Designing a minibinder against a bacterial cold-shock protein

The binder, a small helical protein, covers a face of the cold-shock protein where exposed aromatic side chains sit on a sheet of strands and its neighboring loops.

Target sequence: MLGKVKWFNEIRGYGLIRVESDGREIPVSYNDIVTDGFRTLHEGELVEFDIDPSFGCGRAVNVRKTERY

Starting binder: SISARELVERMVREARGGPQALILLFFMVLVESLERSRSRRDRRLYVNGILSIAKIAEARPEVSKDVARMIRELAEDIKRANQ

Backbone model:
């Protein structure tokens, strides 16, 4: 599933992703960012992720930065 | 006060999964979304979401009574500040 980072607070370790397909806004925790480097996101970055539906509209898991559209 | 907010933020950062941690994540994401929003319509939606999460936290047995009370008090302060 593709989305764009709406915002991410690097100090507090959480943020919001807007799902490209339907415009839903889904929370993300730094704990769910999958990367070899620093676990952070920046506004406007394109990400690929799964949705864990266990509460509310779900949260983003397995979040990976991507250059694909 | 920012003290209650900071305590919740620390709890979200330090907790790994579990029902209480998820509720706290949603709460803090909504609070920060409200702070970042410039649209009156979006701000109203975020305030309503914050109040709803606080009610859910009070209703869930997996959320401690102290945490639920802290979230409710913060939510009411936010409601009052965002007429």
């Amino acid at each position: 599933m593709l989305g764009k980072v709406k915002w991410f607070n690097e100090i507090r370790g959480y943020g919001l992703i807007r799902v490209e397909s339907d415009g839903r806004e889904i929370p993300v925790s730094y704990n769910d960012i999958v990367t070899d480097g620093f676990r952070t996101l920046h506004e406007g970055e394109l990400v690929e992720f799964d949705i864990d539906p266990s509460f509310g509209c779900g949260r983003a898991v397995n979040v990976r930065k991507t250059e694909r559209y | 006060s920012i003290s209650a907010r900071e305590l919740v933020e620390r709890m979200v950062r330090e907790a790994r999964g579990g029902p209480q941690a998820l509720i706290l994540l949603f709460f803090m994401v909504l609070v920060e979304s409200l702070e970042r929003s410039r649209s009156r319509r979006d701000r109203r939606l975020y305030v309503n979401g914050i109040l709803s999460i606080a009610k859910i936290a009070e209703a869930r047995p997996e959320v401690s009574k102290d945490v639920a009370r802290m979230i409710r008090e913060l939510a009411e302060d936010i409601k009052r500040a965002n007429q």

All structures and outcomes here come from computation, not from experiment. Mutations are always in the binder. Each variant is compared with the parent sequence, the best design so far, and is carried forward only if predicted to be better.

1. Binder Phe26 rests against target Pro27, Phe55 and Gly58, and binder Arg36 against target Trp7, both from the second helix. Would F26Y with R36H be expected to change binding? Prediction: Yes, it weakens. No reliable binding arrangement emerges, and this variant alone cannot separate the two mutations.

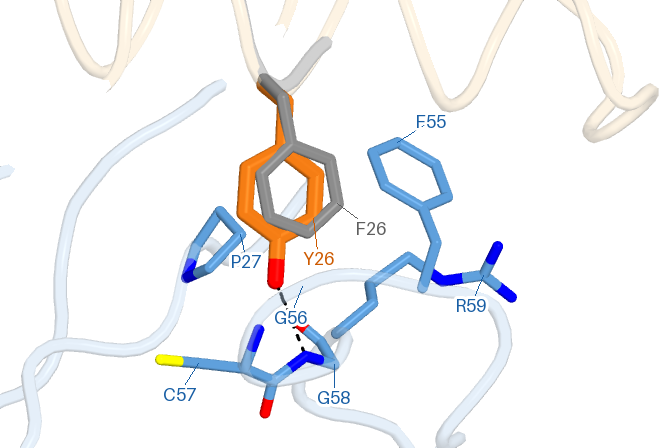
F26Y near target Pro27, Phe55 and Gly58, with the old side chain gray, the new one orange and target residues blue. Only one of the repeated predictions is pictured each time, with dashes for its possible hydrogen bonds; the text counts only contacts that most of the models share.

2. Is F26Y alone, at that same Pro27, Phe55 and Gly58 patch of the target, predicted to make a better binder? Prediction: No, a comparable one. Tyrosine keeps those contacts and hydrogen-bonds to the backbone of target Cys57 and Gly58, while binder Arg60 leaves target Phe55. This points to R36H as the likely liability in variant 1.

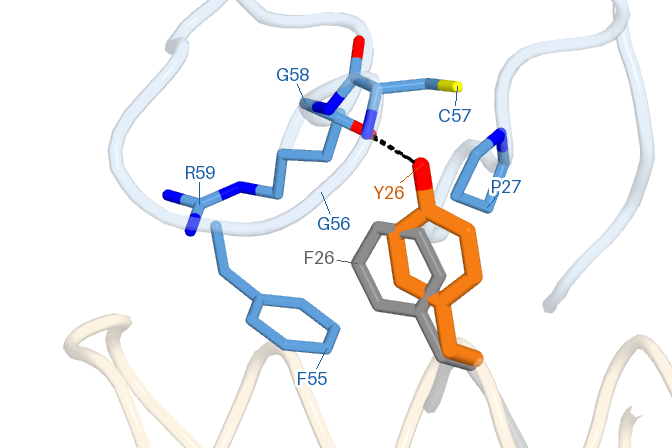
F26Y beside target Pro27, Phe55, Cys57 and Gly58.

3. Binder Arg16 has no lasting target contact, while Leu25 lies against target Tyr14, Pro27 and Ser29. Does R16L with L25M enhance modelled binding? Prediction: No, it is about unchanged. Leu16 stays off the target, Met25 loses Pro27, and binder Phe26 picks up target Arg59. Methionine seems a tolerable hydrophobic substitute.

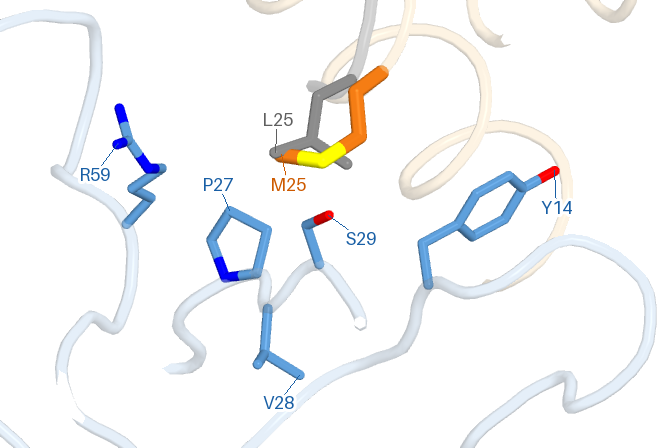
L25M beside target Tyr14, Pro27 and Ser29.

4. Binder Glu32 sits against target Trp7, Asn9 and Tyr14 and hydrogen-bonds to Asn9. Should someone ordering E32F expect better or worse binding? Prediction: Far worse. The binder finds no dependable placement. Phenylalanine cannot make the hydrogen bond, which probably matters despite the aromatic surroundings.

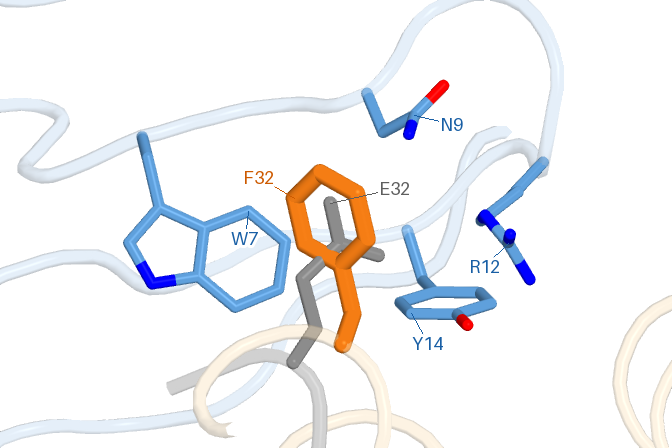
E32F among target Trp7, Asn9 and Tyr14.

5. Binder Ala15 grazes target Asn31, Val29 nestles against target Trp7, Tyr14 and Pro27, and Ile53 meets target Phe55. What is the likely effect of A15Q, V29I and I53T together? Prediction: A loss in binding. The modelled complex becomes uncertain. Crowding at position 29 or reduced hydrophobicity at 53 could contribute, but neither is isolated.

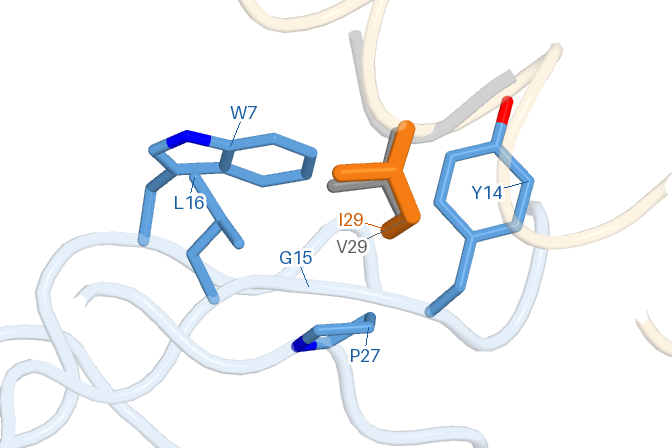
V29I near target Trp7, Tyr14 and Pro27.

6. Binder Ser33 brushes target Trp7 and Leu16, and Arg36 leans on that same tryptophan. How does computed binding shift, if at all, with S33L and R36K? Prediction: Sharply downward. No trustworthy arrangement is found. Leucine may be too bulky here, and lysine lacks arginine's flat guanidinium group, so either could be responsible.

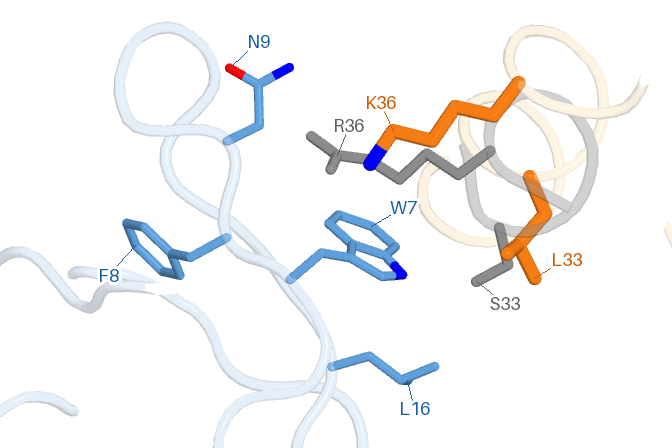
R36K and S33L near target Trp7 and Leu16.

7. Binder Arg5 lies near the like-charged target Arg12, Glu32 bonds to target Asn9, and Ser33 skims target Trp7 and Leu16. Would R5H, E32A and S33R be expected to alter binding? Prediction: Yes, it becomes much weaker. The binder has no clear position. Losing the Asn9 bond is a plausible cause, as is added bulk at position 33.

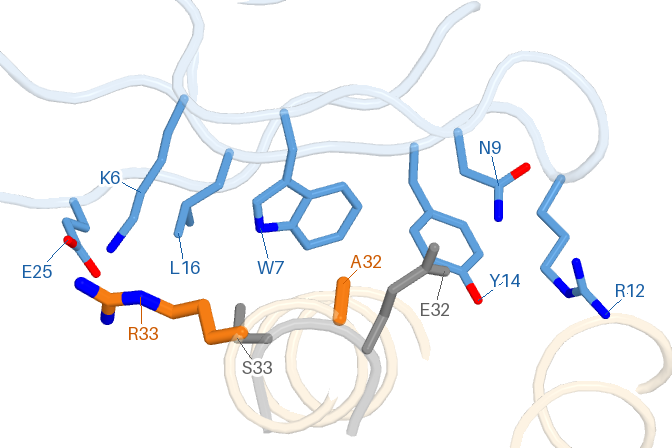
S33R and E32A near target Trp7, Asn9 and Leu16, with the variant laid onto the earlier design's pose.

8. Is E32K, replacing the glutamate held among target Trp7, Asn9 and Tyr14, predicted to be the better binder? Prediction: No, far worse. Again no convincing complex forms. Lysine cannot accept a hydrogen bond and brings positive charge near target Arg12. Aromatic, small and basic replacements all suggest that this site prefers the carboxylate.

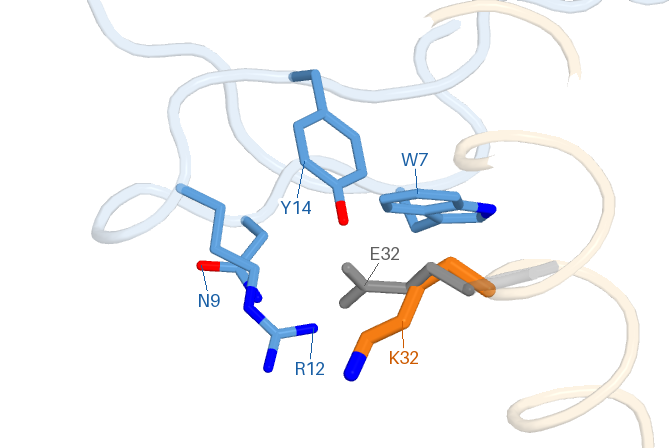
E32K beside target Trp7, Asn9, Arg12 and Tyr14.

9. Binder Arg13, in the first helix, lightly touches target Ile11, Arg12, Tyr30 and Asn31, while Ser37, in a loop, has no persistent contact. Does R13Y with S37E enhance modelled binding? Prediction: Yes, and this becomes the parent sequence.

Neither new residue holds the target, but the binder repositions. Binder Leu7 meets target Leu16, and Arg10 hydrogen-bonds to the backbone of target Glu25 and Cys57, while binder Ile23, Phe26 and Ile56 leave target Phe55. The benefit appears indirect and cannot be assigned to either mutation.

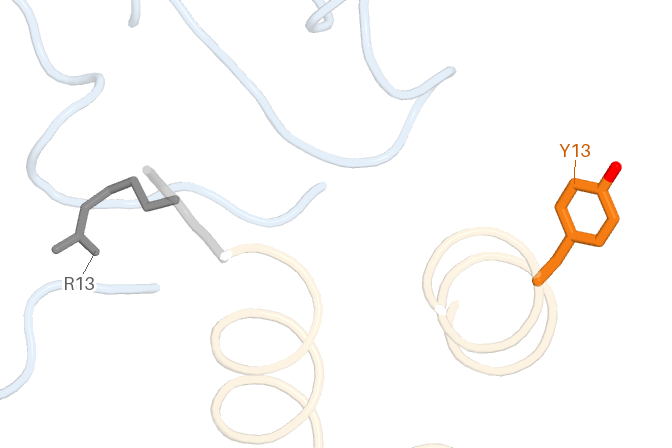
R13Y with the old binder laid onto the new pose and no target residue close enough to draw.

10. Binder Leu22 now has no stable target contact. Should someone ordering L22M expect better or worse binding? Prediction: About the same. Methionine reaches target Phe55, Gly58 and Arg59, and the binder shifts, pairing its Glu9 with target Arg12. However, the new contacts of binder Leu7 and Arg10 disappear, so gains and losses may cancel.

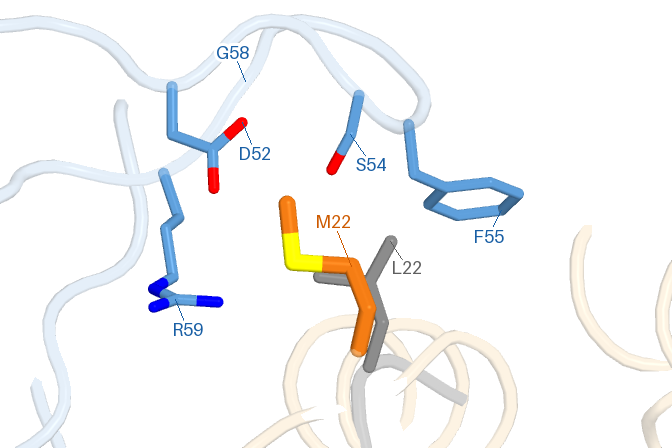
L22M beside target Phe55, Gly58 and Arg59.

11. Binder Arg36 still lies on target Trp7. What is the likely effect of R36K alone? Prediction: Binding falls. Lysine still touches the ring, but the binder shifts, again gaining the Glu9 salt bridge and losing the Leu7 and Arg10 contacts. Arginine's flat, charged tip probably suits tryptophan better than lysine or the shorter histidine does.

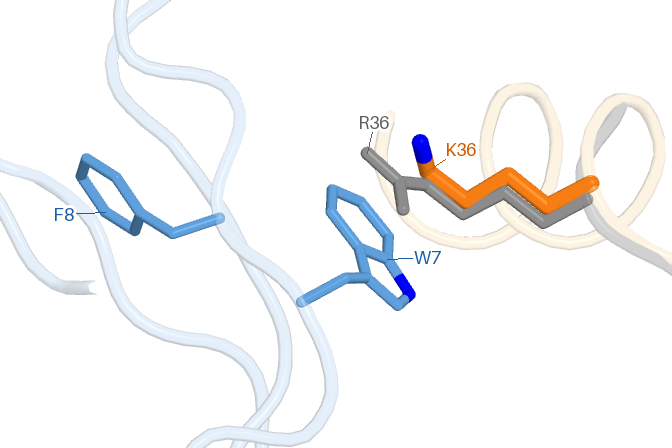
R36K beside target Trp7 and Phe8.

12. Binder Glu14, in the first helix, only grazes target Phe55, Gly56 and Cys57. How does computed binding shift with E14Y? Prediction: Upward, making this the parent sequence. Tyrosine settles against target Phe55 and Gly56, and binder Leu7 adds target Pro27. A broad ring likely covers this aromatic, glycine-rich loop better than a charged side chain.

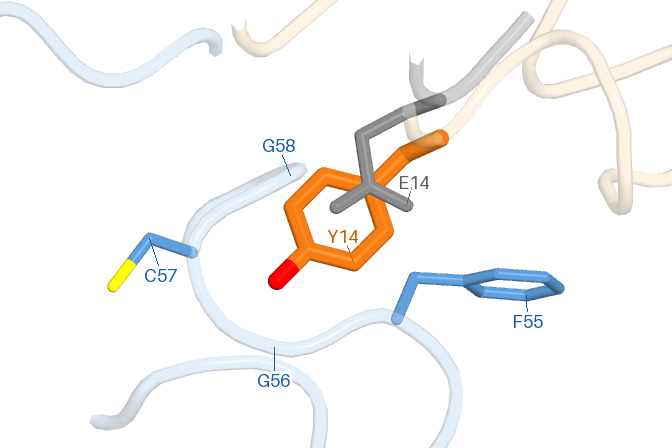
E14Y against target Phe55, Gly56, Cys57 and Gly58.

13. Binder Glu9 has no lasting target contact in this parent sequence. Would E9A be expected to change binding? Prediction: Yes, it becomes far weaker. Alanine makes no lasting contact either, so the contacts do not explain the drop.

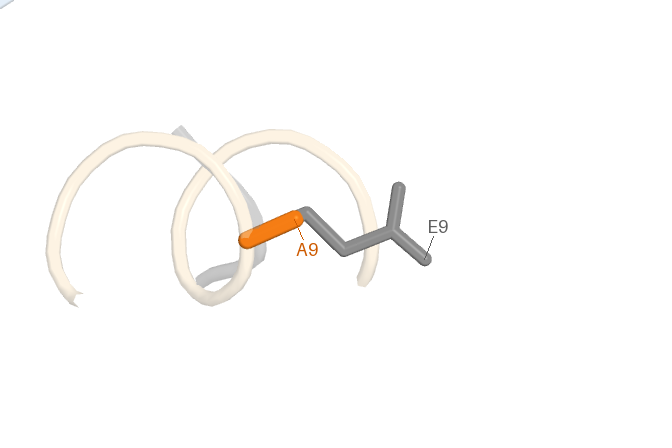
E9A, with no target residue close enough to draw.

14. Binder Phe26 touches target Pro27 and Gly58, Ser33 brushes target Trp7 and Leu16, and Glu62, in a loop, has no regular contact. Is the variant with F26Y, S33A and E62V predicted to be the better binder? Prediction: Yes, and it becomes the parent sequence.

Tyr26 keeps both contacts and hydrogen-bonds to the backbone of target Gly58, Ala33 just grazes target Trp7, and Val62 stays off the target. The bond may help, but F26Y alone made little difference in an earlier parent sequence, so the credit remains undivided.

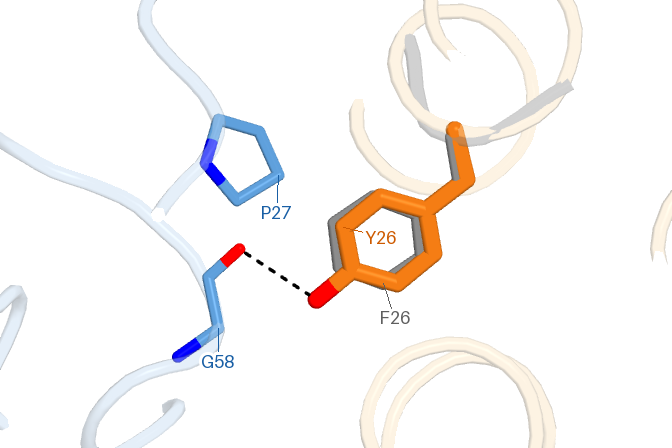
F26Y beside target Pro27 and Gly58.

15. Binder Tyr26 covers target Pro27 and bonds to the Gly58 backbone. Does Y26T enhance modelled binding? Prediction: No, it greatly reduces it. No reliable arrangement remains. Threonine keeps a hydroxyl but is short, suggesting that the ring shared by phenylalanine and tyrosine matters most.

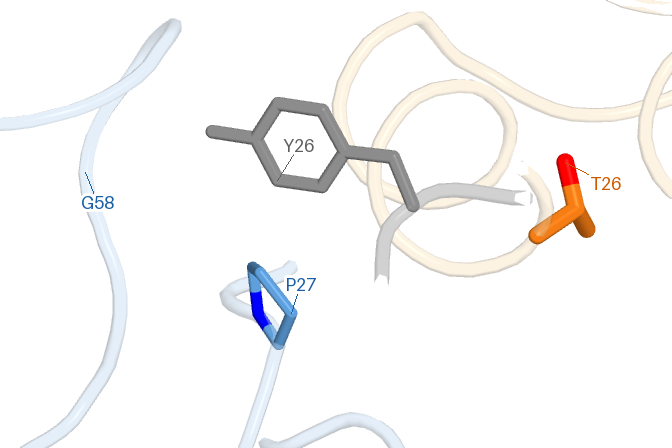
Y26T near target Pro27 and Gly58.

16. Binder Tyr14 rests on target Phe55 and Gly58, while Arg69, in the fourth helix, has no persistent contact. Should someone ordering Y14E with R69E expect better or worse binding? Prediction: Far worse.

Glu14 touches target Cys57 and hydrogen-bonds to the backbone of Cys57 and Gly58, while Glu69 stays off the target. Binder Glu6 loses target Arg24, Arg10 loses its Cys57 bond, and Leu22 loses target Arg59. Variant 12 suggests that removing the ring is costly, though R69E may contribute.

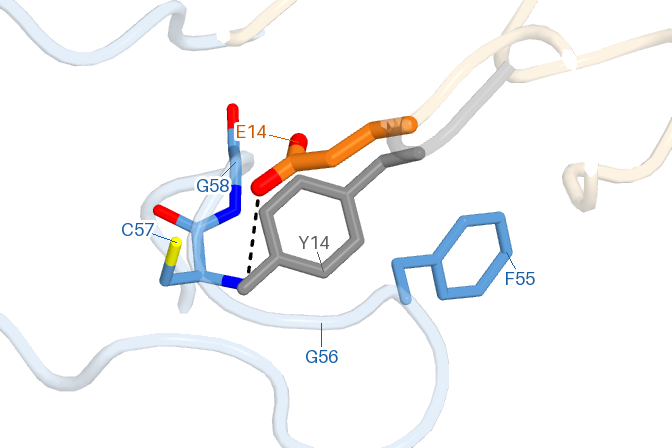
Y14E beside target Phe55, Cys57 and Gly58.

The best design is variant 14, which carries R13Y, E14Y, F26Y, S33A, S37E and E62V. It has a confidently modelled interface and is predicted to bind far better than the starting binder.

Final binder: SISARELVERMVYYARGGPQALILLYFMVLVEALERERSRRDRRLYVNGILSIAKIAEARPVVSKDVARMIRELAEDIKRANQ

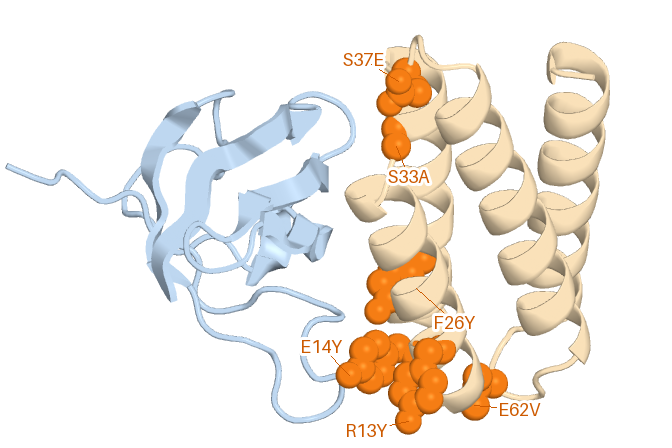
The whole final complex, with the target pale blue, the binder pale orange and side chains that differ from the start as orange spheres.

For this target, the predictions favor aromatic rings at binder positions 14 and 26, covering target Phe55, Gly58 and Pro27. They favor binder Glu32 bonded to target Asn9, and binder Arg36 against target Trp7. Between these anchors, hydrophobic binder residues Leu7, Leu25 and Val29 cover target Trp7, Tyr14, Leu16 and Pro27, while binder Arg10 bonds to the target backbone.

The predictions disfavor replacing binder Glu32, putting threonine at position 26 or lysine at 36, and probably adding bulk at 33. They also favor keeping binder Glu9, a reminder that a residue without lasting target contacts is not necessarily free to change.